# Substitutions in a nanobody against a halobacterial DUF3006 protein

The target was a DUF3006 domain-containing protein from Halobacteria, possibly a single domain of it: MSDGTYTATVDRIEEGIAVCLLESEGEVIDERRLDAGELPDDCGEGTVLEIELRNDEVVALTPDRGESERRRERAQSRFDRLSRRPDEER

The starting nanobody, numbered sequentially along its chain, was: EVQLVESGGGLVQPGGSLRLSCTASGMISSISAMGWYRQAPGNQRELAATIFSAGNTRYADSVKGRFTISRDKNTVYLQMNSLKPEDTAVYYCHLRLYTRSGRQENYWGQGTQVTVSS

Predicted starting complex, target first:
């Protein structure tokens, strides 16, 4: 992978290993594995990180709380519109 | 040590199908990706298809809808349908591992020829 910063999601954490999926333009383009102890605070499964690569190695991890929040807000807004019912007695 | 054994290449007419397979053996630790790259004469090696341990797949635009990658344990398969002369290339199996120390390792097969011609 070229040097740079990539948006990634924590797909899962198993046996102390975080499996992260690197994204570009909404598509998974690579998978990286990290010691879960190296994750920033509050970065569990499903959260968004910015991962910096240098010479094909992970050199920095930054939580992307803004992107995580934006994705949550979009999902909630879409859910609210789809979940409305003609009968709102409850 | 890790070995990759490829099979399934050959000569086929346009519109035909082939199924490639590649089995990884030896000291297989944590597989993060398996897939296929291809190289036609005079070109650089390019991605054809990859499957990640999370189950996500990635395809070159030129093969989307015609090729399907799948994996069963240490074996990866590439089903190639509706083959075109432009798919003629040597196809190389690719394996990405993580060792127990967390080091990334990449392995390549020796290549199998796929030829699509009348």
């Amino acid at each position: 992978m070229s040097d740079g910063t990539y948006t990634a999601t924590v797909d899962r954490i198993e046996e102390g290993i975080a499996v992260c999926l690197l994204e570009s333009e909404g598509e998974v383009i690579d998978e990286r594995r990290l010691d879960a102890g190296e994750l920033p605070d509050d970065c569990g499964e499903g959260t968004v990180l910015e991962i910096e690569l240098r010479n094909d190695e992970v050199v920095a991890l930054t939580p992307d709380r803004g992107e995580s929040e934006r994705r949550r807000e979009r999902a909630q807004s879409r859910f609210d519109r789809l979940s409305r019912r003609p009968d709102e007695e409850r | 040590e890790v070995q990759l054994v490829e099979s399934g290449g050959g000569l086929v007419q346009p519109g035909g199908s082939l199924r490639l397979s590649c089995t990884a053996s030896g000291m297989i630790s944590s597989i993060s990706a398996m897939g296929w790259y291809r190289q036609a004469p005079g070109n650089q090696r390019e991605l054809a298809a990859t499957i990640f341990s999370a189950g996500n797949t990635r395809y070159a635009d030129s093969v989307k809808g015609r090729f399907t990658i799948s994996r069963d344990k240490n074996t990866v398969y590439l089903q190639m349908n509706s083959l075109k002369p432009e798919d003629t290339a040597v196809y190389y199996c690719h394996l990405r591992l993580y060792t127990r120390s967390g080091r990334q390792e990449n392995y390549w097969g020796q290549g199998t020829q796929v030829t699509v011609s009348s």

All structures and outcomes here were computed, and none was tested by experiment.

## Trial 1: R96N

R96N, in the nanobody's CDR3, probably made a worse binder. The arginine had formed a salt bridge with target D30, despite lying near the positive R32. With asparagine, no reliable binding pose emerged. A short, neutral amide cannot replace that ion pair, which may explain the loss. The starting sequence remained the working design.

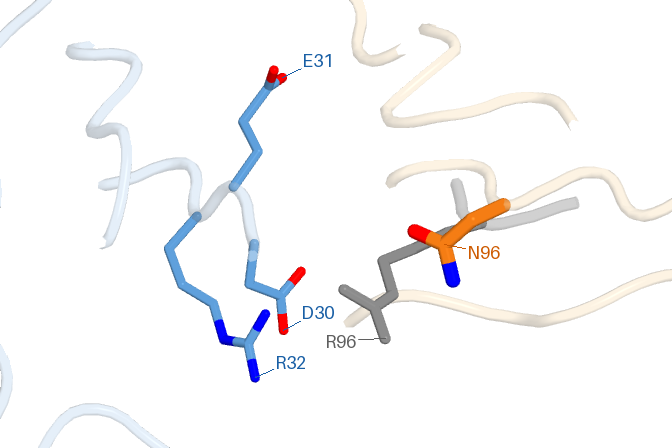
R96N near target D30, E31 and R32, with the old side chain gray, the new one orange and target residues blue. The close-ups each come from a single predicted structure, whose polar contacts are dashed; only those that persist from model to model count as bonds in the text.

## Trial 2: R58N

The prediction for R58N, in CDR2, was a gain. The arginine had rested against target I29 and hydrogen-bonded to its backbone, whereas asparagine kept only the packing. The contacts did not explain the improvement, although a shorter side chain may cost less to immobilize. R58N entered the working design.

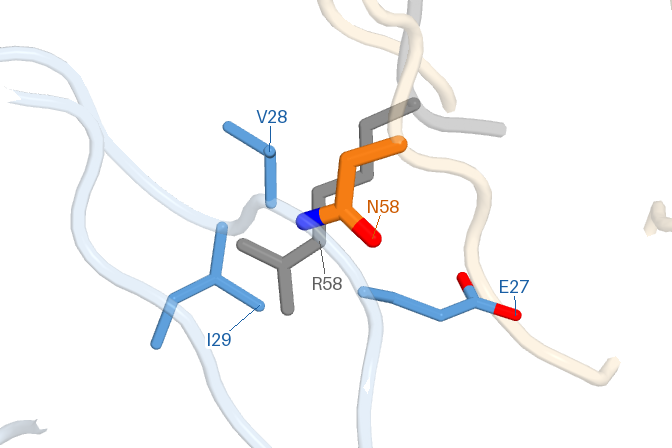
R58N beside target E27, V28 and I29.

## Trial 3: S53E

With S53E, in CDR2, the modelled interaction was severely undermined. The serine had hydrogen-bonded to target R12, E31 and R33. Glutamate formed salt bridges with both arginines and kept the backbone bond to E31, but brought its charge close to that acid. Binder I31, A54 and N58 lost their contacts with target R33, L21 and I29, respectively. The new ion pairs apparently did not repay these costs, and the substitution was dropped.

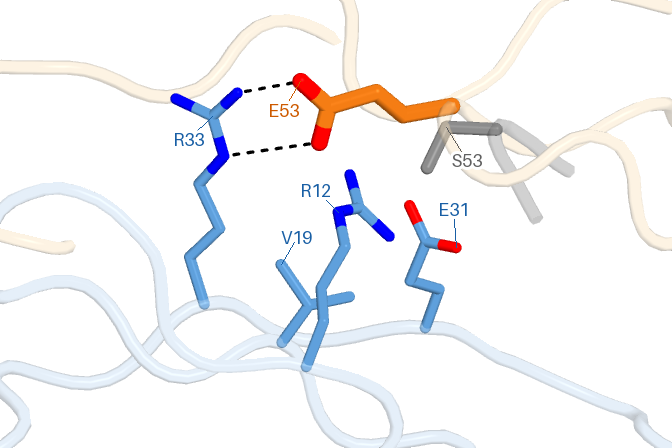
S53E among target R12, V19, E31 and R33.

## Trial 4: A54D + Y98Q

A54D + Y98Q brought a probable impairment, and a large one. In CDR2, A54 had packed against target L21, while Y98 in CDR3 had lain against R32 and R33. The variant could not be placed with confidence. A charge beside leucine and the removal of an aromatic ring were both plausible causes, but their effects could not be separated. Neither was kept.

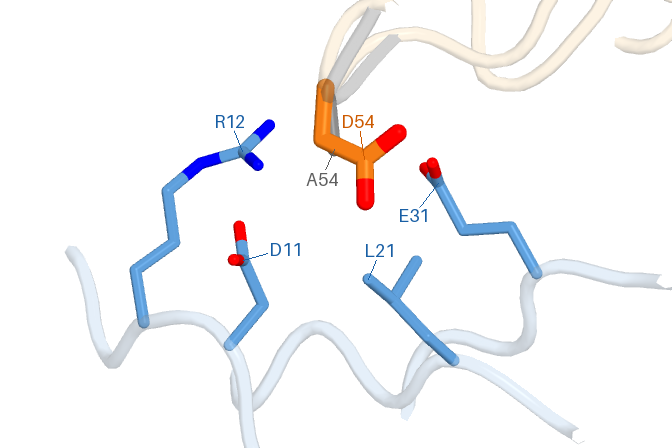
A54D near target D11, R12, L21 and E31, with the variant laid onto the earlier design's pose.

## Trial 5: S101I

S101I, in CDR3, lowered the predicted affinity relative to the working design. The serine had made no steady contact, whereas isoleucine packed against target I17, L34 and D35, and binder R103 gained a salt bridge with target E57. However, binder I31 and S53 lost their hydrogen bonds to target R33, and N58 left I29. Those losses may have outweighed the new packing, and the serine stayed.

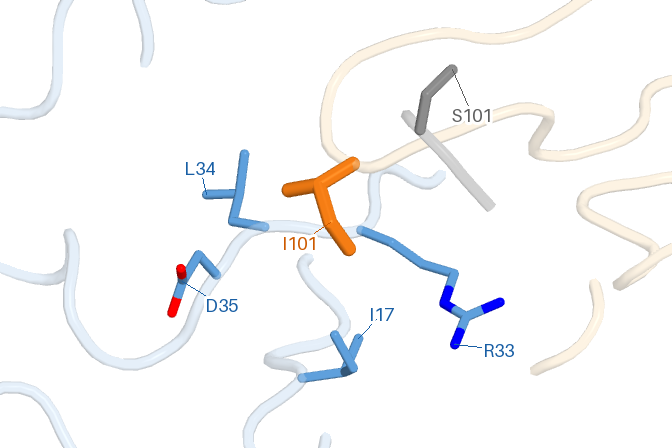
S101I beside target I17, R33, L34 and D35, with the old binder laid onto the new pose.

## Trial 6: S32H + S53E

S32H + S53E probably gave a weaker binder. In CDR1, S32 had only grazed target E31 and R33; histidine packed against E31 and hydrogen-bonded to it. Yet the pose shifted, leaving E53 without a steady partner in place of the serine's hydrogen bonds. Binder S30 and I31 lost their bonds to target R33, and F52 left V28. New contacts from framework Y37 to target M1 and D56 apparently did not compensate, and the pair was discarded.

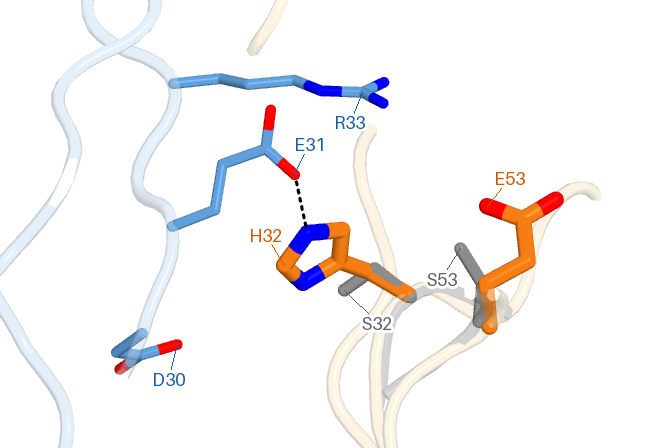
S32H + S53E near target D30, E31 and R33, with the old binder laid onto the new pose.

## Trial 7: S30T + S32Y

For S30T + S32Y, both in CDR1, the computed result was a large loss. S30 had hydrogen-bonded to target R33, and S32 had sat at the margin of E31 and R33. No dependable pose was found after both were enlarged. Crowding was a possible cause, but this trial could not assign it to either position. Both serines were retained.

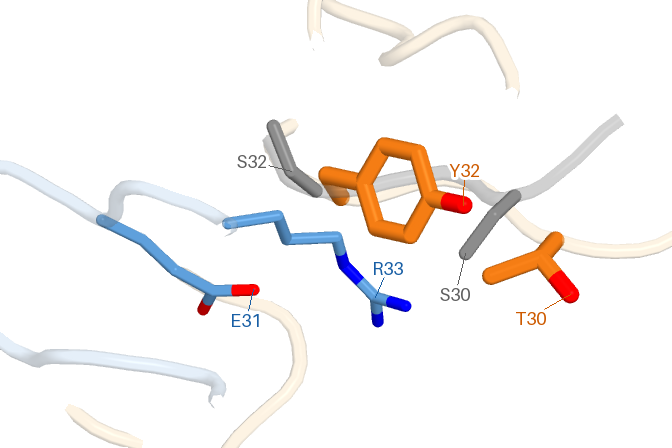
S30T + S32Y near target E31 and R33.

## Trial 8: Q104W

Q104W, in CDR3, greatly weakened the predicted interaction. The glutamine had made only glancing contact with target R32 and D56, and tryptophan packed against R32. Aromatic rings often pair well with arginine, so the contacts left this result unexplained. The working design kept its glutamine.

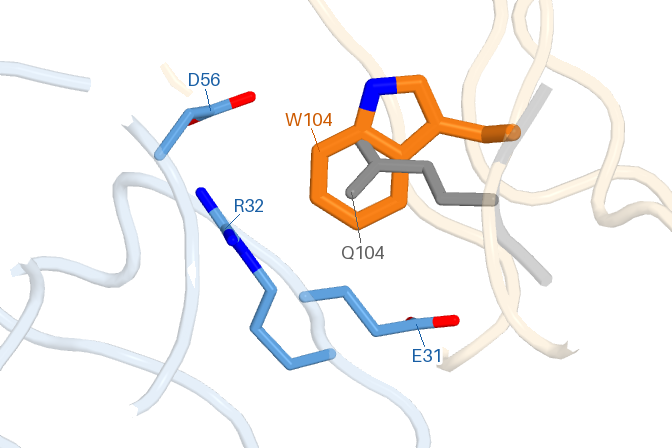
Q104W near target E31, R32 and D56.

## Trial 9: S30T

S30T alone was a probable impairment and was not adopted. Threonine packed against target R33 where serine had hydrogen-bonded, and neighboring binder I31 lost its backbone bond to the same arginine, although Q104 gained a bond to target D56. The added methyl group may have disturbed the fit of CDR1. The larger loss in trial 7 suggested that S32Y had done further harm there.

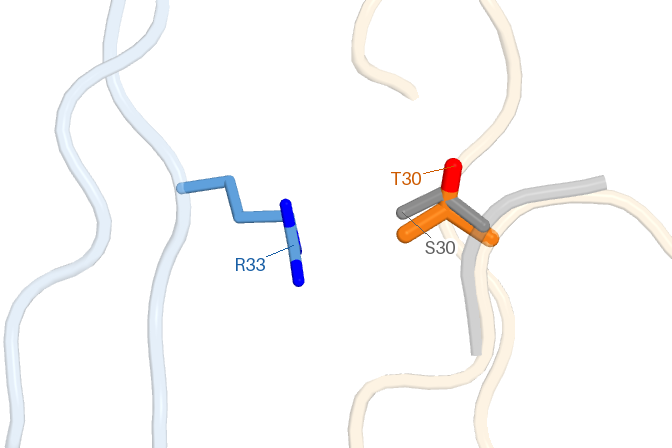
S30T beside target R33.

## Trial 10: S53Q

With S53Q, the expected affinity fell far below that of the working design. Glutamine only brushed target E31 and R33, forfeiting the serine's hydrogen bonds. The pose moved, separating binder F52 from target V28, A54 from L21, and framework K64 from its salt-bridge partner E27. Like glutamate before it, the longer side chain seemed to fit poorly in this version of CDR2. It was rejected.

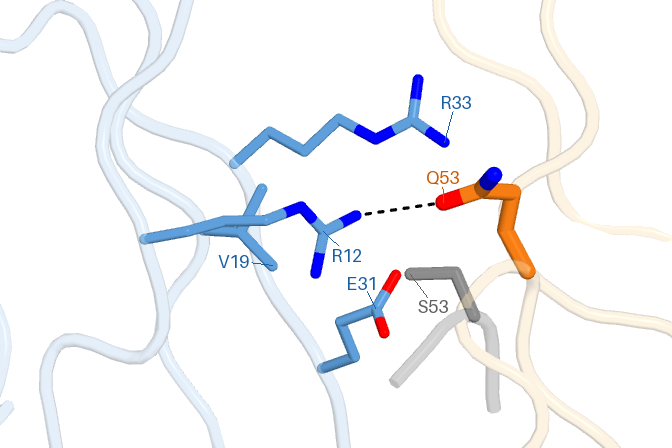
S53Q among target R12, V19, E31 and R33.

## Trial 11: I31M

I31M, in CDR1, probably made a much worse binder. The isoleucine had bonded to target R33 through its backbone, and the methionine variant yielded no trustworthy pose. Because methionine offers the same backbone groups, the effect may have been indirect, with the branched isoleucine helping to shape the loop. I31 was kept.

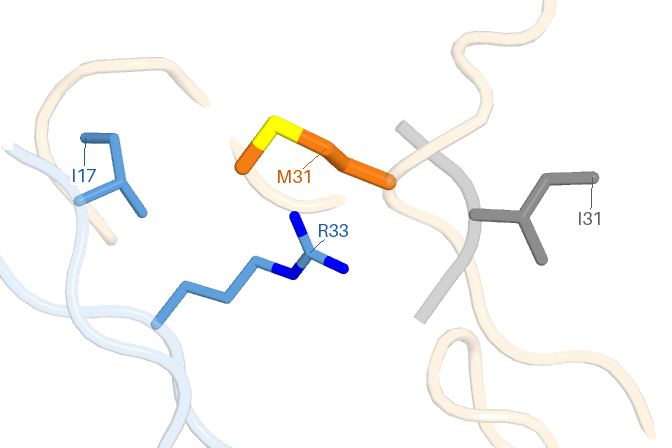
I31M near target I17 and R33.

## Trial 12: A54S

The prediction for A54S was a large loss. Serine still packed against target L21, as alanine had, and binder Q104 gained contact with target R32, so the contacts showed no clear cause. One possibility was the cost of stripping water from a hydroxyl beside leucine, consistent with the poor result when aspartate was tried here in trial 4. Alanine remained.

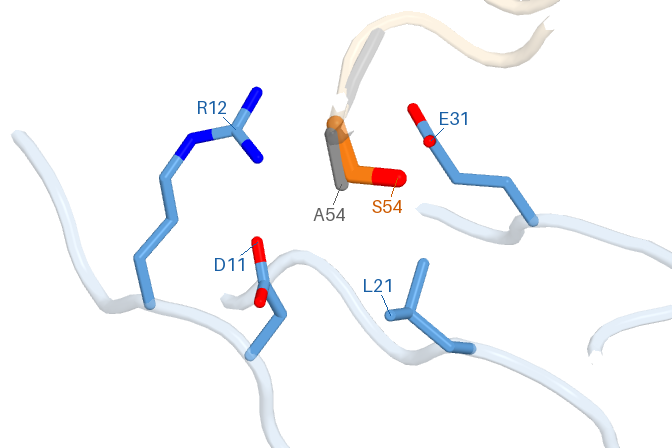
A54S near target D11, R12, L21 and E31.

## Trial 13: Y98W + Q104H

With Y98W + Q104H, both in CDR3, the modelled interaction was undermined. Where tyrosine had lain against target R32 and R33, tryptophan packed against I17 and R33 and bonded to the R33 backbone. H104 rested on R32, which glutamine had scarcely reached. Binder S101 gained contacts with target L34 and D35, but S30 lost its bond to R33. More extensive contact thus brought no predicted benefit, though neither substitution could be singled out. Both were dropped.

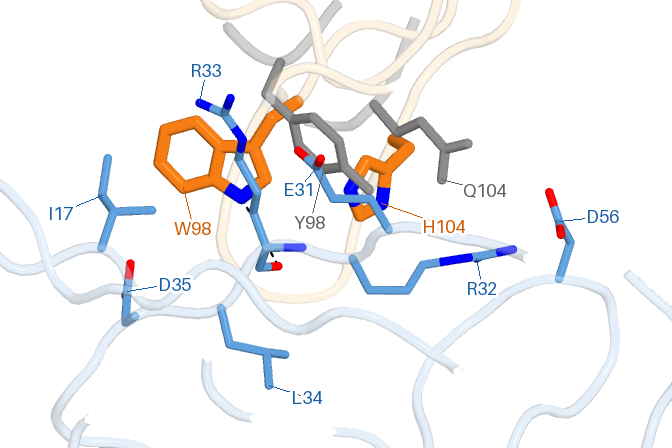
Y98W + Q104H near target I17, E31, R32, R33, L34, D35 and D56.

## Trial 14: S30Y

S30Y was likely to impair binding. Tyrosine reached target R12 and E31 with hydrogen bonds and packed against R33, but gave up the serine's bond to R33. Binder I31 and S53 also lost their bonds to that arginine. As with threonine, a larger residue here appeared to disrupt the bonding around R33, and serine was retained.

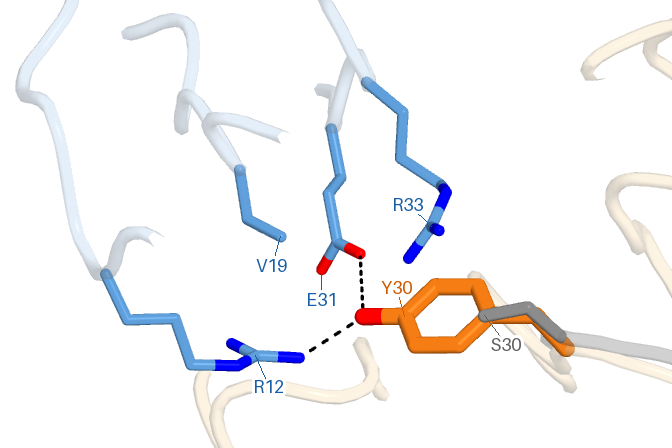
S30Y among target R12, V19, E31 and R33.

## Trial 15: S53E + N56P

S53E + N56P, both in CDR2, raised the predicted affinity and joined the working design. E53 replaced the serine's side-chain hydrogen bonds with a salt bridge to target R12, keeping the backbone bond to E31 despite the nearby like charge. P56 packed against target L21 as well as V28, which asparagine had already touched. Binder N58 traded packing on I29 for a bond to the V28 backbone, and Y98 engaged E31, although I31 lost its bond to R33.

Since S53E alone had fared badly in the same background, proline evidently changed the balance, perhaps by stiffening the loop and adding nonpolar contact. N56P was not tried by itself.

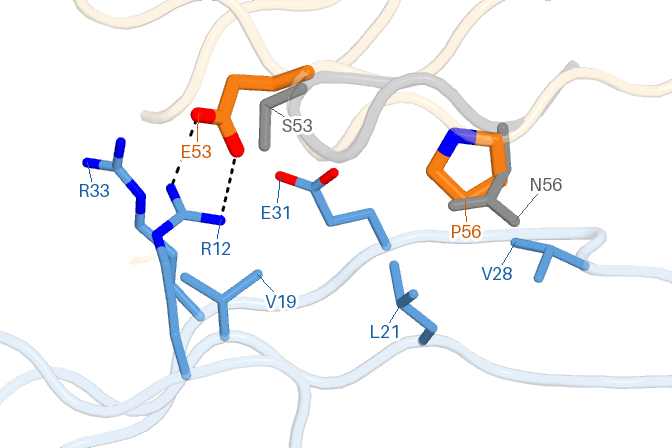
S53E + N56P near target R12, V19, L21, V28, E31 and R33.

## Trial 16: E53R + N58H

E53R + N58H probably gave a far weaker binder. E53 had paired with target R12, and N58 had bonded to the V28 backbone; after their replacement, no convincing pose remained. Arginine would have put positive charge near target R12 and R33, a plausible source of repulsion, but the histidine could also have contributed. Neither was carried forward.

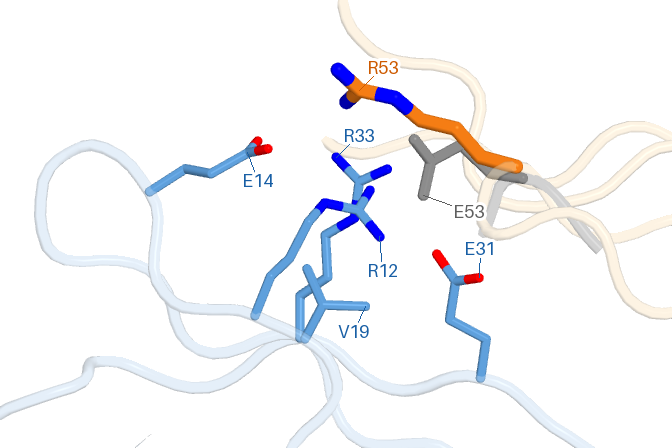
E53R near target R12, E14, V19, E31 and R33.

## Trial 17: S101I

For S101I, now in the presence of E53 and P56, the computed result was a gain. Isoleucine again replaced an unengaged serine and packed against target I17, L34 and D35. Binder R96 added a salt bridge with target D56 while moving near R32, and Q104 lost a bond to the E31 backbone. The contacts sacrificed in trial 5 were already absent, so the nonpolar packing may now have come at less cost. S101I entered the working design.

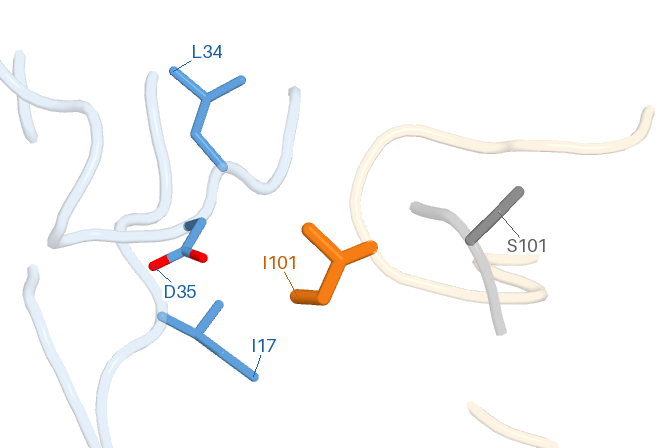
S101I beside target I17, L34 and D35.

## Trial 18: N58T

N58T left the predicted interaction essentially undisturbed. Threonine preserved the asparagine's hydrogen bond to the backbone of target V28 and added packing against E27. Either small polar side chain seemed adequate for this role, and the working design kept asparagine.

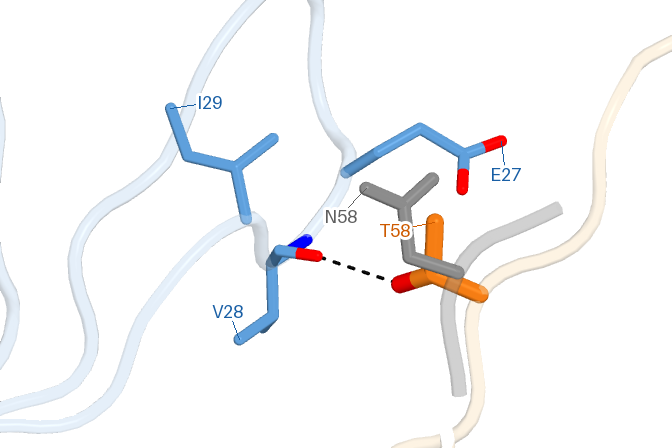
N58T beside target E27, V28 and I29.

## Trial 19: R96Y

R96Y brought a probable and severe impairment. Arginine had formed salt bridges with target D30 and D56. Tyrosine packed against D30 and hydrogen-bonded to D30, R32 and the E31 backbone, while binder Y98 lost its packing against E31 and R32. Together with R96N, this suggested that neutral polar groups could not replace a positive charge here. Arginine was retained.

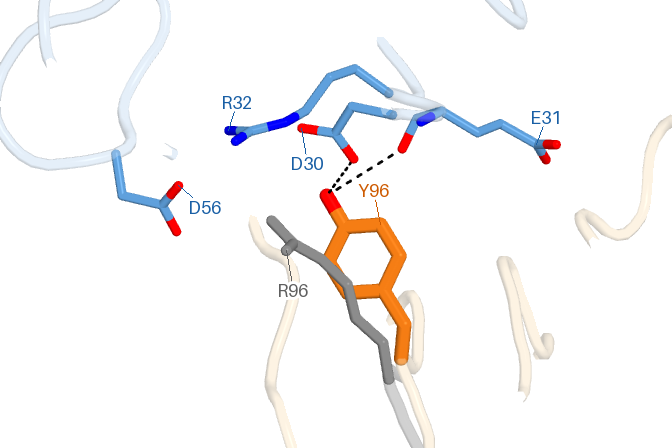
R96Y among target D30, E31, R32 and D56.

## The final design and what the target favored

The best design carried S53E, N56P, R58N and S101I. It was predicted to bind far better than the starting nanobody, with moderate confidence in the modelled interface.

Its sequence was: EVQLVESGGGLVQPGGSLRLSCTASGMISSISAMGWYRQAPGNQRELAATIFEAGPTNYADSVKGRFTISRDKNTVYLQMNSLKPEDTAVYYCHLRLYTRIGRQENYWGQGTQVTVSS

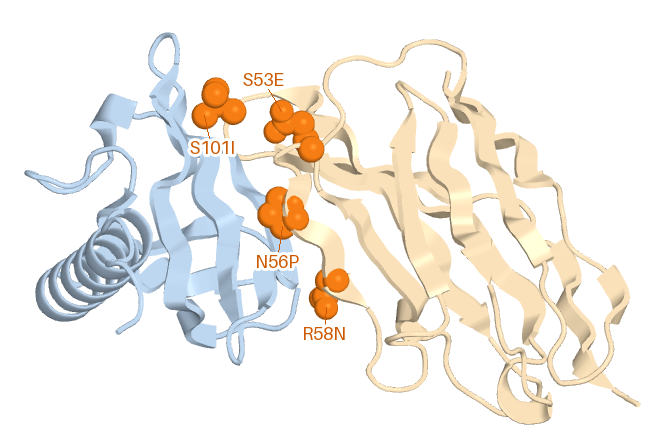
The final complex, with the target pale blue, the binder pale orange and the side chains that differ from the start as orange spheres.

The predictions favored a CDR2 fitted closely to the target strand from V28 to E31. Binder F52, which was never varied, lay along this stretch, and the backbone at positions 53 and 54 bonded to E31. Alanine was preferred at 54, against target L21, and asparagine or threonine at 58, bonding to the V28 backbone. Glutamate at 53, paired with target R12, was favored only alongside proline at 56; otherwise serine did better. Framework K64 supplied a salt bridge to target E27.

In CDR3, the predictions favored arginine at 96 for target D30 and D56, tyrosine at 98 against E31, R32 and R33, and glutamine at 104 beside R32. Isoleucine at 101 suited the nonpolar patch at target I17 and L34, but only after CDR2 had been remodelled.

The predictions argued against removing the charge at binder position 96, putting polar groups at 54 or tryptophan at 104, and altering S30, I31 or S32 in CDR1. Added contacts often came at the expense of existing ones, so the same substitution could help or harm depending on the rest of the binder.